# Mutations in a minibinder against a bacterial lipoprotein

The target was a bacterial lipoprotein, or possibly one domain of it.

Target sequence: MKRLVLPLVLFAMLTACSPPLRDEAGGRESGAFHLACYNAAGRLKWSETAHNALADEGEQLFLNVVLRGGTAPANTYLRLYNTTPEETSTLAGIAAYEPSGNGYSPQALPSSSSGWLSLALDSGDYMATSVTKTFTASGGTIGPVTHLVLATSSDNSGKLVSYAALSTTRTLADGDSLQVTYRLKMQ

Starting binder sequence: MLEYDKDESYIFVETNDGKRFEFQLKLIKDGKLKVTITDLKTGKKKEVIFDDADEVTLADLKKAAEKF

In silico complex, binder last:
């Protein structure tokens, strides 16, 4: 089984349940990209949830926009990469690892309710849920891809907001559609 | 050959009338797929069973949500 690290949580149910939690992470970085890949005939090939991490550039962006009068980006973009970002990575620094051609393009999420359908409590923390966006391979494959990213630009001049590892390296075959929904949760 | 994360496999579907649903997938016996459909606006849930997990399409999922 792949990544099956469950944080210990407090159960209201009974007895045999241990109340002690190994909640060392404090709040949860519980945001995630929800992925579904369909072939050209529309048949579901695979599905997974990829848990995100915030990059330092994303933290700076949020603080600057909210507290220092910074301009919010008009869009964020879901983007695919064949590299492992770290919290100190920059969007420019990973530029060489994005696929090109065969129908690949960054997928825009307007910074408004048209790109983010809800902002609601989820287990006591606010969570924003995006519309679903689709990457479609045409004329050839897209990939290999190891990570998904949220960025503030479709080029490399913006900021790396967040990133998540896929469970395995993935390639979209010609005609495949990868649908992505992002739930970003603040602790 | 459906590959999914059995603990965290969620699919999101928008129907033609703009309603949005969350689908949680579970393989059950005889190669069937049980799907828990949640209306994301109301929180109401419904279960549907597909007879062949390997043949489920996005169109099938949209149709199931439209009958919700």
């Amino acid at each position: 089984m792949k990544r099956l690290v469950l944080p210990l949580v407090l159960f209201a149910m009974l007895t045999a349940c241990s109340p002690p939690l190994r909640d060392e992470a404090g709040g949860r970085e519980s945001g995630a990209f929800h992925l579904a890949c369909y072939n050209a005939a529309g048949r579901l090939k695979w599905s997974e949830t990829a848990h995100n991490a915030l990059a330092d550039e994303g933290e700076q962006l949020f603080l600057n926009v909210v507290l220092r009068g910074g301009t919010a980006p008009a869009n964020t973009y879901l983007r695919l990469y064949n590299t492992t970002p770290e919290e100190t990575s920059t969007l420019a620094g990973i530029a060489a690892y994005e696929p090109s051609g065969n129908g690949y393009s960054p997928q825009a999420l307007p910074s408004s309710s048209s790109g983010w359908l809800s902002l609601a409590l989820d287990s006591g923390d606010y969570m924003a849920t995006s519309v679903t966006k689709t990457f479609t391979a045409s004329g050839g494959t897209i990939g290999p891809v190891t990570h998904l990213v949220l960025a503030t630009s479709s080029d490399n001049s913006g900021k790396l907001v967040s990133y998540a590892a896929l469970s395995t390296t993935r390639t979209l075959a010609d005609g495949d559609s990868l649908q992505v929904t992002y739930r970003l949760k603040m602790q | 050959m459906l590959e999914y994360d059995k603990d965290e496999s969620y699919i999101f579907v928008e129907t033609n009338d703009g309603k949005r649903f969350e689908f949680q997938l579970k393989l059950i016996k005889d190669g069937k797929l049980k799907v828990t459909i949640t209306d994301l606006k109301t929180g109401k849930k419904k279960e549907v069973i597909f007879d062949d997990a390997d043949e489920v399409t996005l169109a099938d999922l949209k149709k199931a949500a439209e009958k919700f």

All structures and binding outcomes reported here came from computation, and none was measured.

## p.Phe12Gln

The p.Phe12Gln mutant was predicted to bind far more weakly than the starting design, which remained the template. Phe12, in the binder's first strand, had packed against target His34, Thr181 and Arg183; with glutamine, no reliable binding arrangement emerged. A flexible, polar amide probably could not replace the ring's broad packing surface.

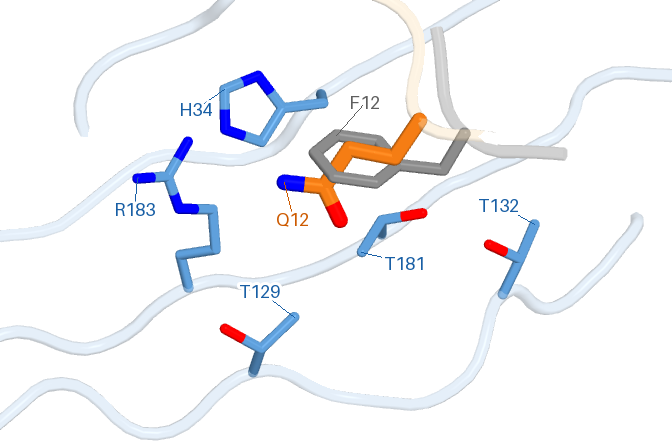
Binder p.Phe12Gln with target His34, Thr181 and Arg183, showing the old side chain in gray, the new in orange and target residues in blue. Dashes in these pictures mark polar contacts in a single prediction; the text goes by what most predictions agree on, which may be fewer bonds.

## p.Lys6Gly and p.Glu55Trp

Together, p.Lys6Gly and p.Glu55Trp gave a much poorer predicted binder, which was discarded. Both lay in binder loops: Lys6 had no stable target contact, while Glu55 formed a salt bridge with target Arg43. The mutant could not be placed reliably. Losing the charge pair or loosening a loop with glycine could each have contributed.

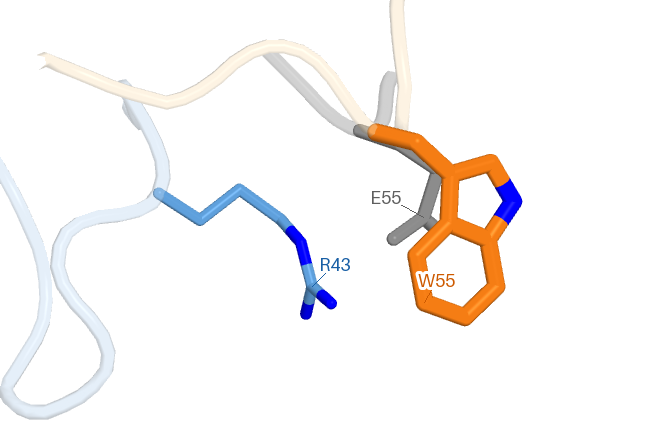
Binder p.Glu55Trp with target Arg43, the mutant superimposed on the template's pose.

## p.Met1Ser

With p.Met1Ser, the binder was predicted to bind more tightly, and this mutant became the template. Its first residue only grazed target Lys45 as either methionine or serine, so the contacts did not explain the gain.

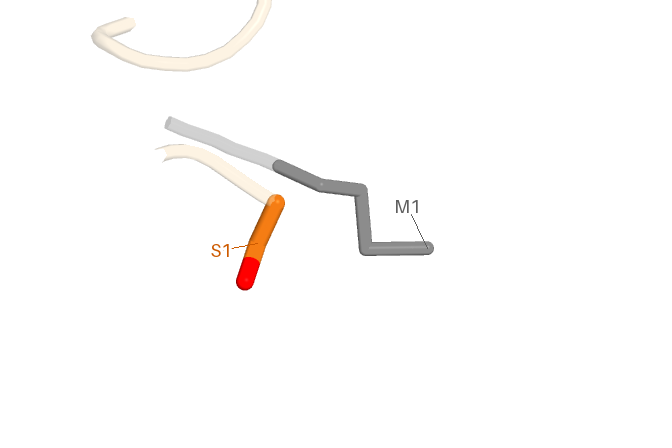
Binder p.Met1Ser, with no target residue close enough to draw.

## p.Tyr4Phe

The p.Tyr4Phe mutant was a poorer predicted binder and was not kept. Either ring in this binder loop only brushed target Ser47. Elsewhere, binder Leu2 gained packing on target Lys45 and binder Ile11 lost it on Ser47, but neither change clearly accounted for the result.

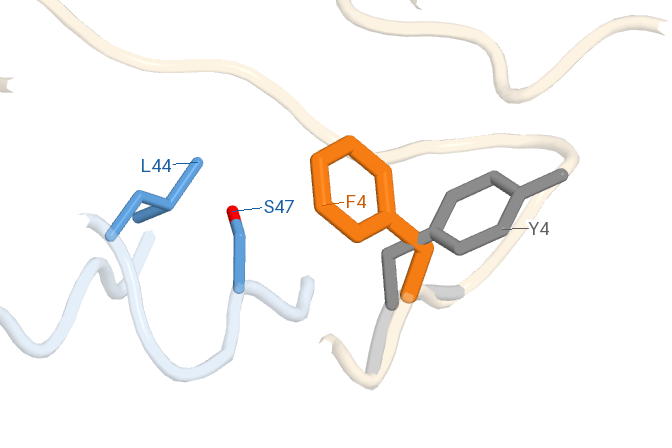
Binder p.Tyr4Phe with target Leu44 and Ser47.

## p.Leu2Phe

Carrying p.Leu2Phe, the binder was predicted to bind more weakly, so leucine stayed. In the binder's opening loop, Leu2 had packed on target Leu44, and phenylalanine also reached Lys45 and Trp46. Binder Asp54 gained a backbone hydrogen bond to target Arg43. These additions left the decline unexplained.

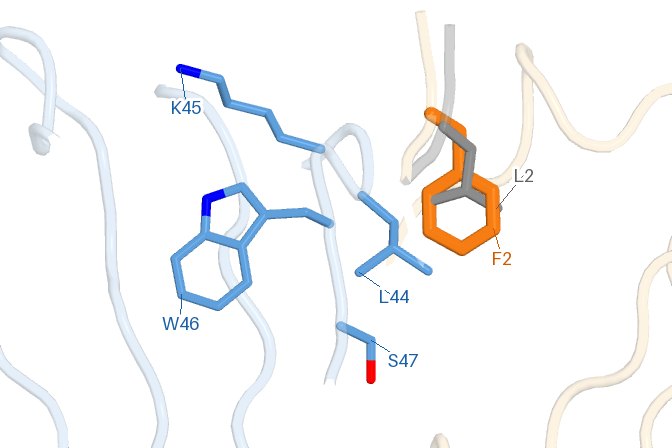
Binder p.Leu2Phe with target Leu44, Lys45 and Trp46.

## p.Val56Tyr

The p.Val56Tyr mutation produced a far poorer predicted binder and was rejected. Val56, in the loop before the binder's helix, had been hydrogen-bonded to target Leu44, backbone to backbone. Tyrosine merely skimmed target Arg43 and Leu44, suggesting that its bulk kept the main chains apart.

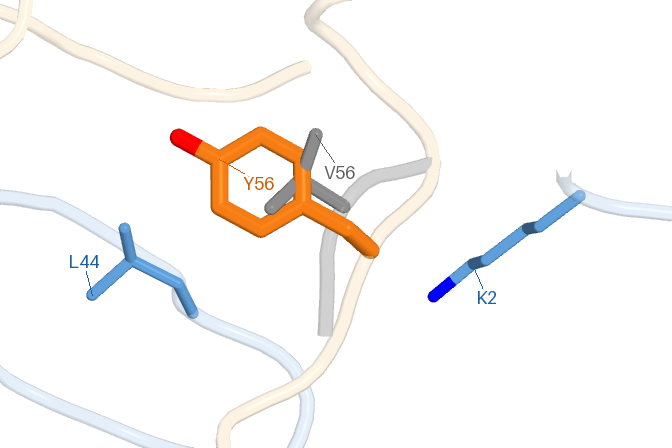
Binder p.Val56Tyr with target Lys2 and Leu44, the old binder superimposed on the new pose.

## p.Ser9Glu

The p.Ser9Glu mutant was predicted to bind more weakly and was set aside. Ser9, in the binder's first strand, had hydrogen-bonded to the backbone of target Ser47. Glutamate hydrogen-bonded to Ser47 and the backbone of Glu48 and Thr49, and packed on Ser47 and Glu48. Placing a negative charge beside target Glu48 may have cost more than these contacts returned.

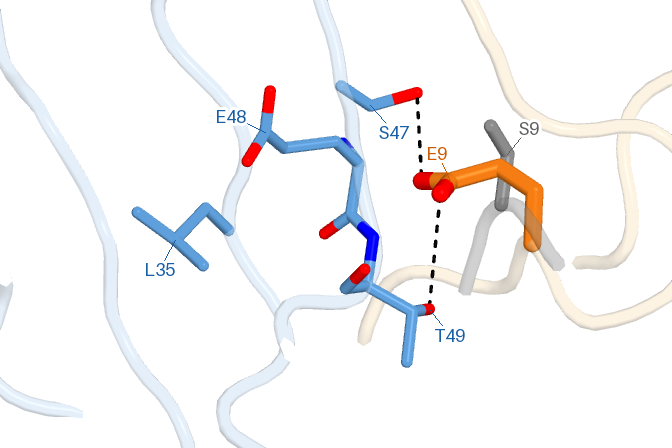
Binder p.Ser9Glu with target Ser47, Glu48 and Thr49.

## p.Glu3His

With p.Glu3His, the binder was predicted to bind much more weakly, and the template stood. Glu3, in the binder's opening loop, had paired its backbone with target Lys45 and Ser47, packed on Trp46 and formed a salt bridge with Arg170. Histidine made only glancing contact with Lys45, Trp46 and Ser47.

The binder shifted: its Asp5 lost backbone pairing with target Ser47, while its Leu2 and Tyr4 settled against target Lys45 and Leu44, respectively. The salt bridge had probably anchored this loop along the target strand.

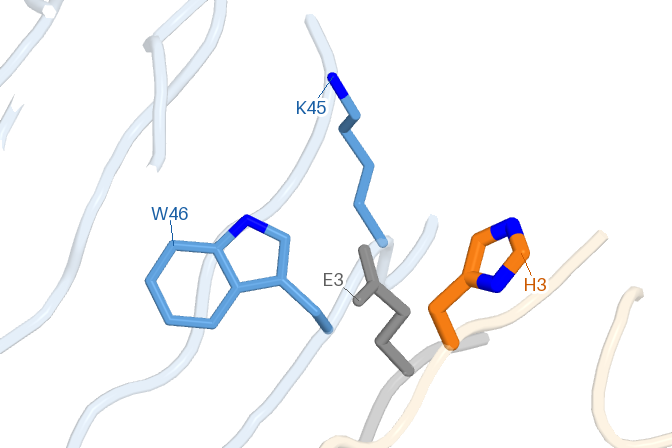
Binder p.Glu3His with target Lys45 and Trp46, the old binder superimposed on the new pose.

## p.Arg20Tyr

The p.Arg20Tyr mutant was a better predicted binder and became the template. Arg20, in the binder's second strand, had packed on target Leu117. Tyrosine kept that contact, added packing on Val131 and Thr132, and hydrogen-bonded to the Thr132 backbone. An uncharged ring with a hydroxyl apparently suited this largely nonpolar patch, even though binder Ile11 lost its packing on target Leu44 and Ser47.

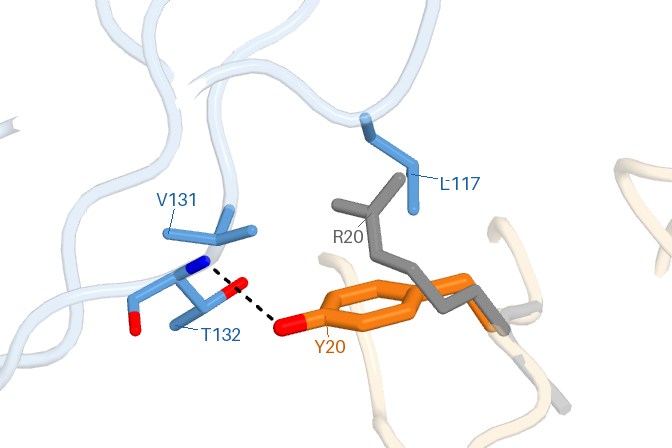
Binder p.Arg20Tyr with target Leu117, Val131 and Thr132, the old binder superimposed on the new pose.

## p.Leu2Asp

Introducing p.Leu2Asp gave a poorer predicted binder, which was dropped. In this template, binder Leu2 packed on target Leu44 and Trp46, whereas aspartate held no lasting contact. The binder moved, and its Glu3 lost backbone pairing with target Lys45. Since phenylalanine had also fared worse, the site seemed to prefer a medium-sized hydrophobic residue.

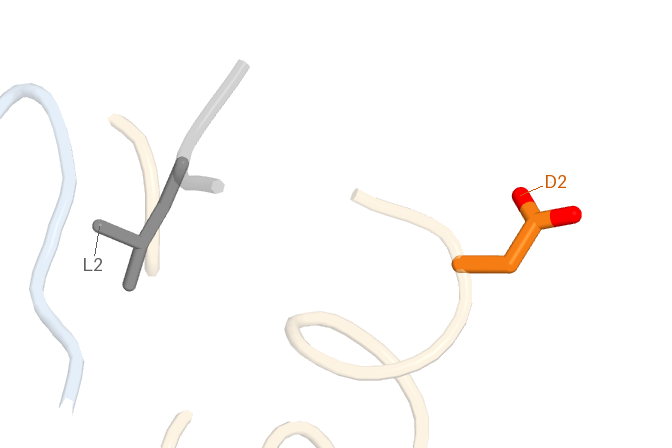
Binder p.Leu2Asp, the old binder superimposed on the new pose, with no target residue close enough to draw.

## p.Phe12Leu

The p.Phe12Leu mutant was predicted to bind more weakly and was not retained. Leucine still packed on target His34, Thr181 and Arg183, but the binder changed position. Taken with the glutamine result, this suggested that hydrophobicity helped but a flat ring fitted best.

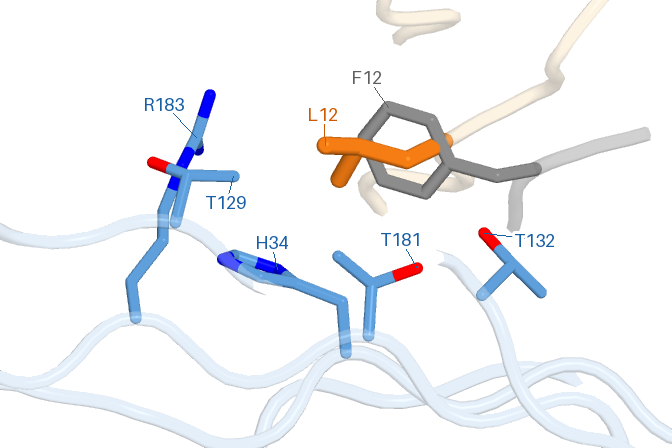
Binder p.Phe12Leu with target His34, Thr181 and Arg183.

## p.Tyr10Ser and p.Asp54Trp

Combining p.Tyr10Ser with p.Asp54Trp yielded a poorer predicted binder, leaving the template unchanged. Tyr10, in the binder's first strand, had packed on target His34; serine instead hydrogen-bonded to His34 and Thr49. Binder loop residue 54 only grazed target Arg43 in either form, and binder Phe12 gained packing on target Thr129. Lost ring packing or an exposed tryptophan might have been responsible, but the effects could not be separated.

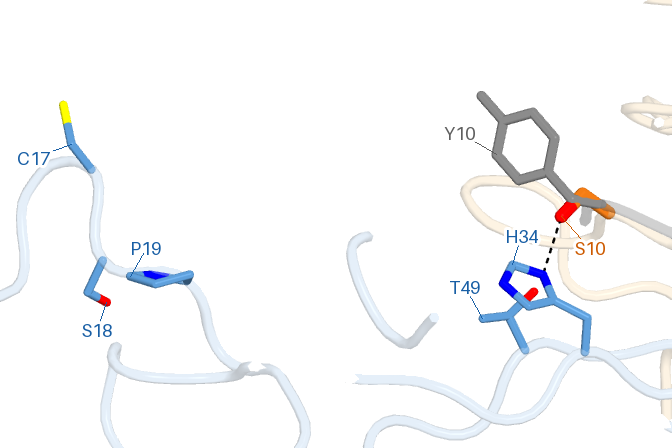
Binder p.Tyr10Ser with nearby target residues, including His34 and Thr49.

## p.Glu3Lys

The p.Glu3Lys mutant was predicted to bind more weakly, so glutamate stayed. Lysine lost the backbone pairing, the packing on target Trp46 and the salt bridge to Arg170, keeping only a faint contact with Ser47. Binder Glu8 also lost its hydrogen bond to target His51, while binder Ser9 gained packing on Ser47. As with histidine, the likely cause was removal of the negative charge facing Arg170.

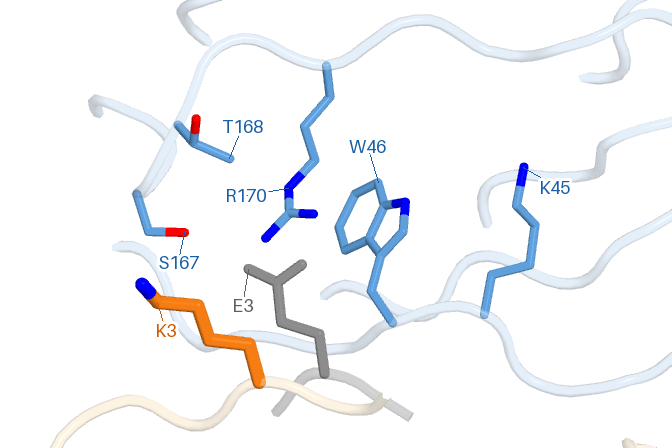
Binder p.Glu3Lys with target Lys45, Trp46 and Arg170.

## p.Thr36Ile and p.Leu58Phe

The mutant with p.Thr36Ile and p.Leu58Phe was predicted to bind more tightly and became the template. Residue 36, in the binder's third strand, had no persistent target contact in either form. In the binder's helix, Phe58 preserved leucine's packing on target Tyr38 and backbone pairing with Gly42, and also reached Gln179.

Binder Tyr4 and Ser9 gained packing and a hydrogen bond, respectively, with target Ser47, and binder Ile11 returned to target Leu44. This mutant alone could not show which mutation mattered.

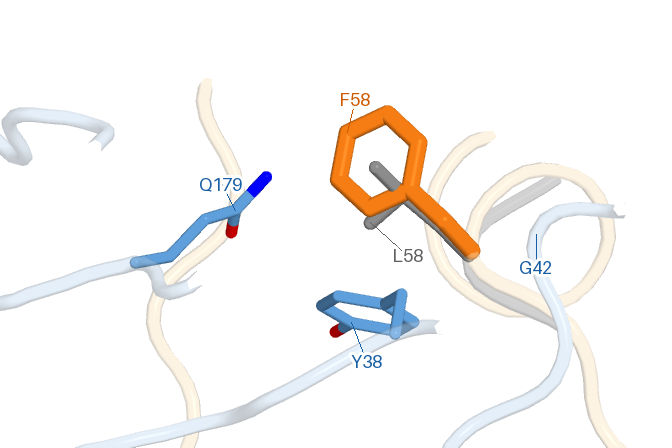
Binder p.Leu58Phe with target Tyr38, Gly42 and Gln179.

## p.Phe12Leu

On the new template, p.Phe12Leu again gave a poorer predicted binder and was rejected. Leucine packed on target Thr181 but lost His34 and Arg183, and binder Leu61 came away from target Tyr38. The smaller side chain apparently could not span the patch that the ring had covered.

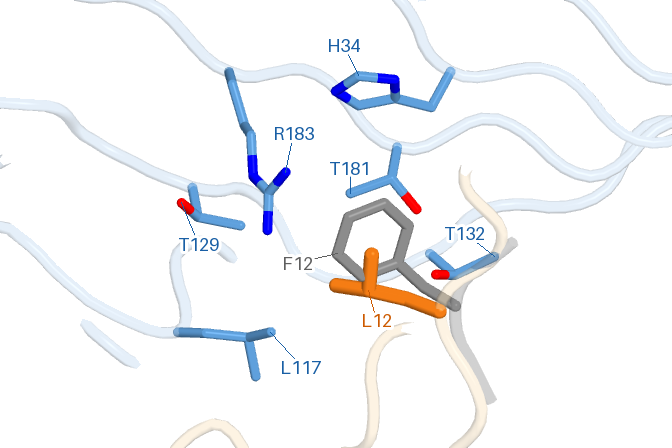
Binder p.Phe12Leu with target His34, Thr181 and Arg183.

## p.Ile36Thr

The p.Ile36Thr reversion was predicted to bind about as tightly as the template, which kept its isoleucine. Neither side chain engaged the target consistently. The earlier gain therefore most likely came from p.Leu58Phe, perhaps because its larger ring covered both target Tyr38 and Gln179.

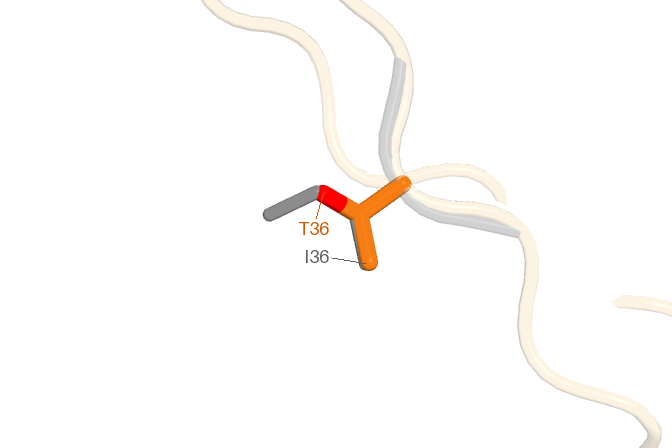
Binder p.Ile36Thr, the old binder superimposed on the new pose, with no target residue close enough to draw.

## p.Tyr10Gln

The p.Tyr10Gln mutant was a comparable predicted binder and did not replace the template. Glutamine packed on target His34, as tyrosine had, and added a hydrogen bond to it. A ring thus appeared dispensable at binder position 10, provided perhaps that the side chain was long enough to pack.

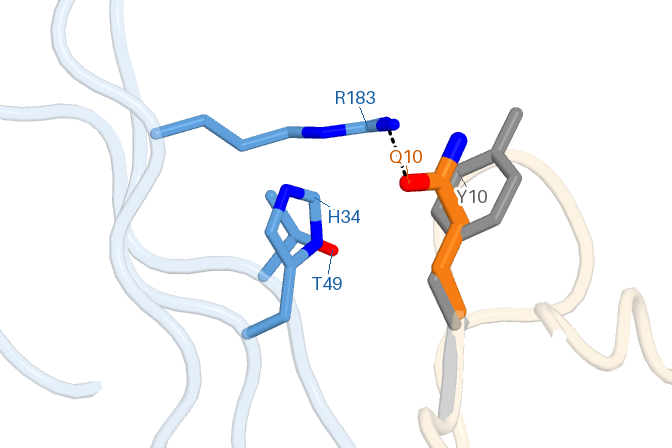
Binder p.Tyr10Gln with target His34, Thr49 and Arg183.

## p.Tyr4Phe

On this template, p.Tyr4Phe was predicted to bind more tightly and was adopted. Both rings packed on target Ser47, and binder Asp5 lost its backbone pairing with that residue, so the contacts offered no explanation. The same mutation had been unfavorable earlier, suggesting that its effect depended on the rest of the binder.

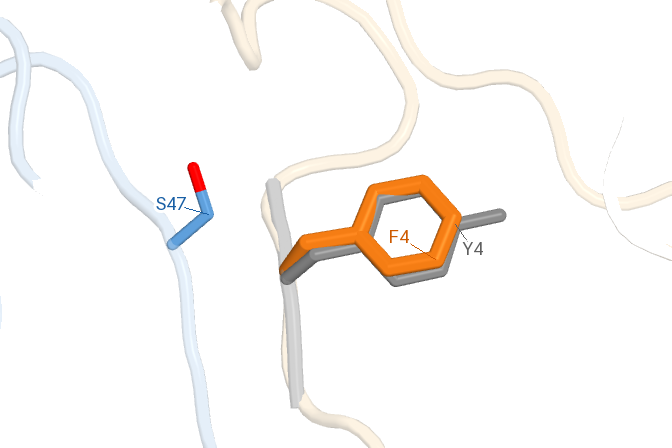
Binder p.Tyr4Phe with target Ser47.

## Final design and target preferences

The best design carried p.Met1Ser, p.Tyr4Phe, p.Arg20Tyr, p.Thr36Ile and p.Leu58Phe. It was predicted to bind far more tightly than the starting design, with a confidently modelled interface.

Final binder sequence: SLEFDKDESYIFVETNDGKYFEFQLKLIKDGKLKVIITDLKTGKKKEVIFDDADEVTFADLKKAAEKF

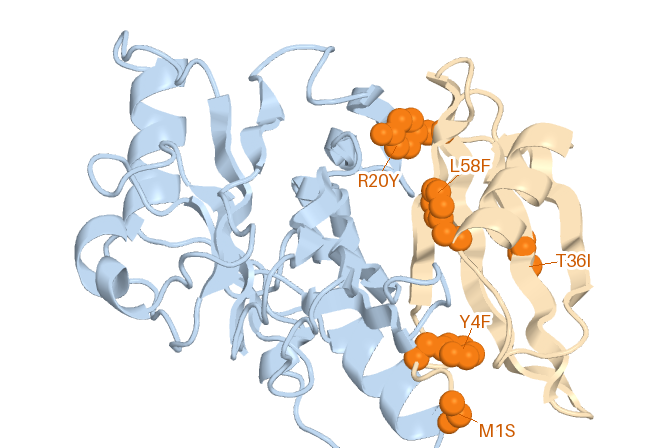
The final complex, with the target in pale blue, the binder in pale orange and side chains that differ from the start as orange spheres.

The predictions favored backbone pairing along the target's Gly42 to Ser47 stretch, through binder residues 3, 56 and 58. They favored aromatic binder side chains at three sites: Phe12 against target His34, Thr181 and Arg183; Tyr20 against Leu117, Val131 and Thr132; and Phe58 against Tyr38 and Gln179. Binder Leu2 and Ile11 added aliphatic packing on target Leu44.

Binder Glu3, Glu22 and Glu55 paired with target Arg170, Arg183 and Arg43, respectively, although only Glu3 was tested alone. Binder positions 10 and 36 tolerated some change, while the preference at position 4 depended on context.

The predictions disfavored giving up the binder's acid at position 3 or its ring at 12, placing an acid at 2 or 9, and putting a bulky ring at 2 or 56. Extra contacts alone did not ensure tighter predicted binding.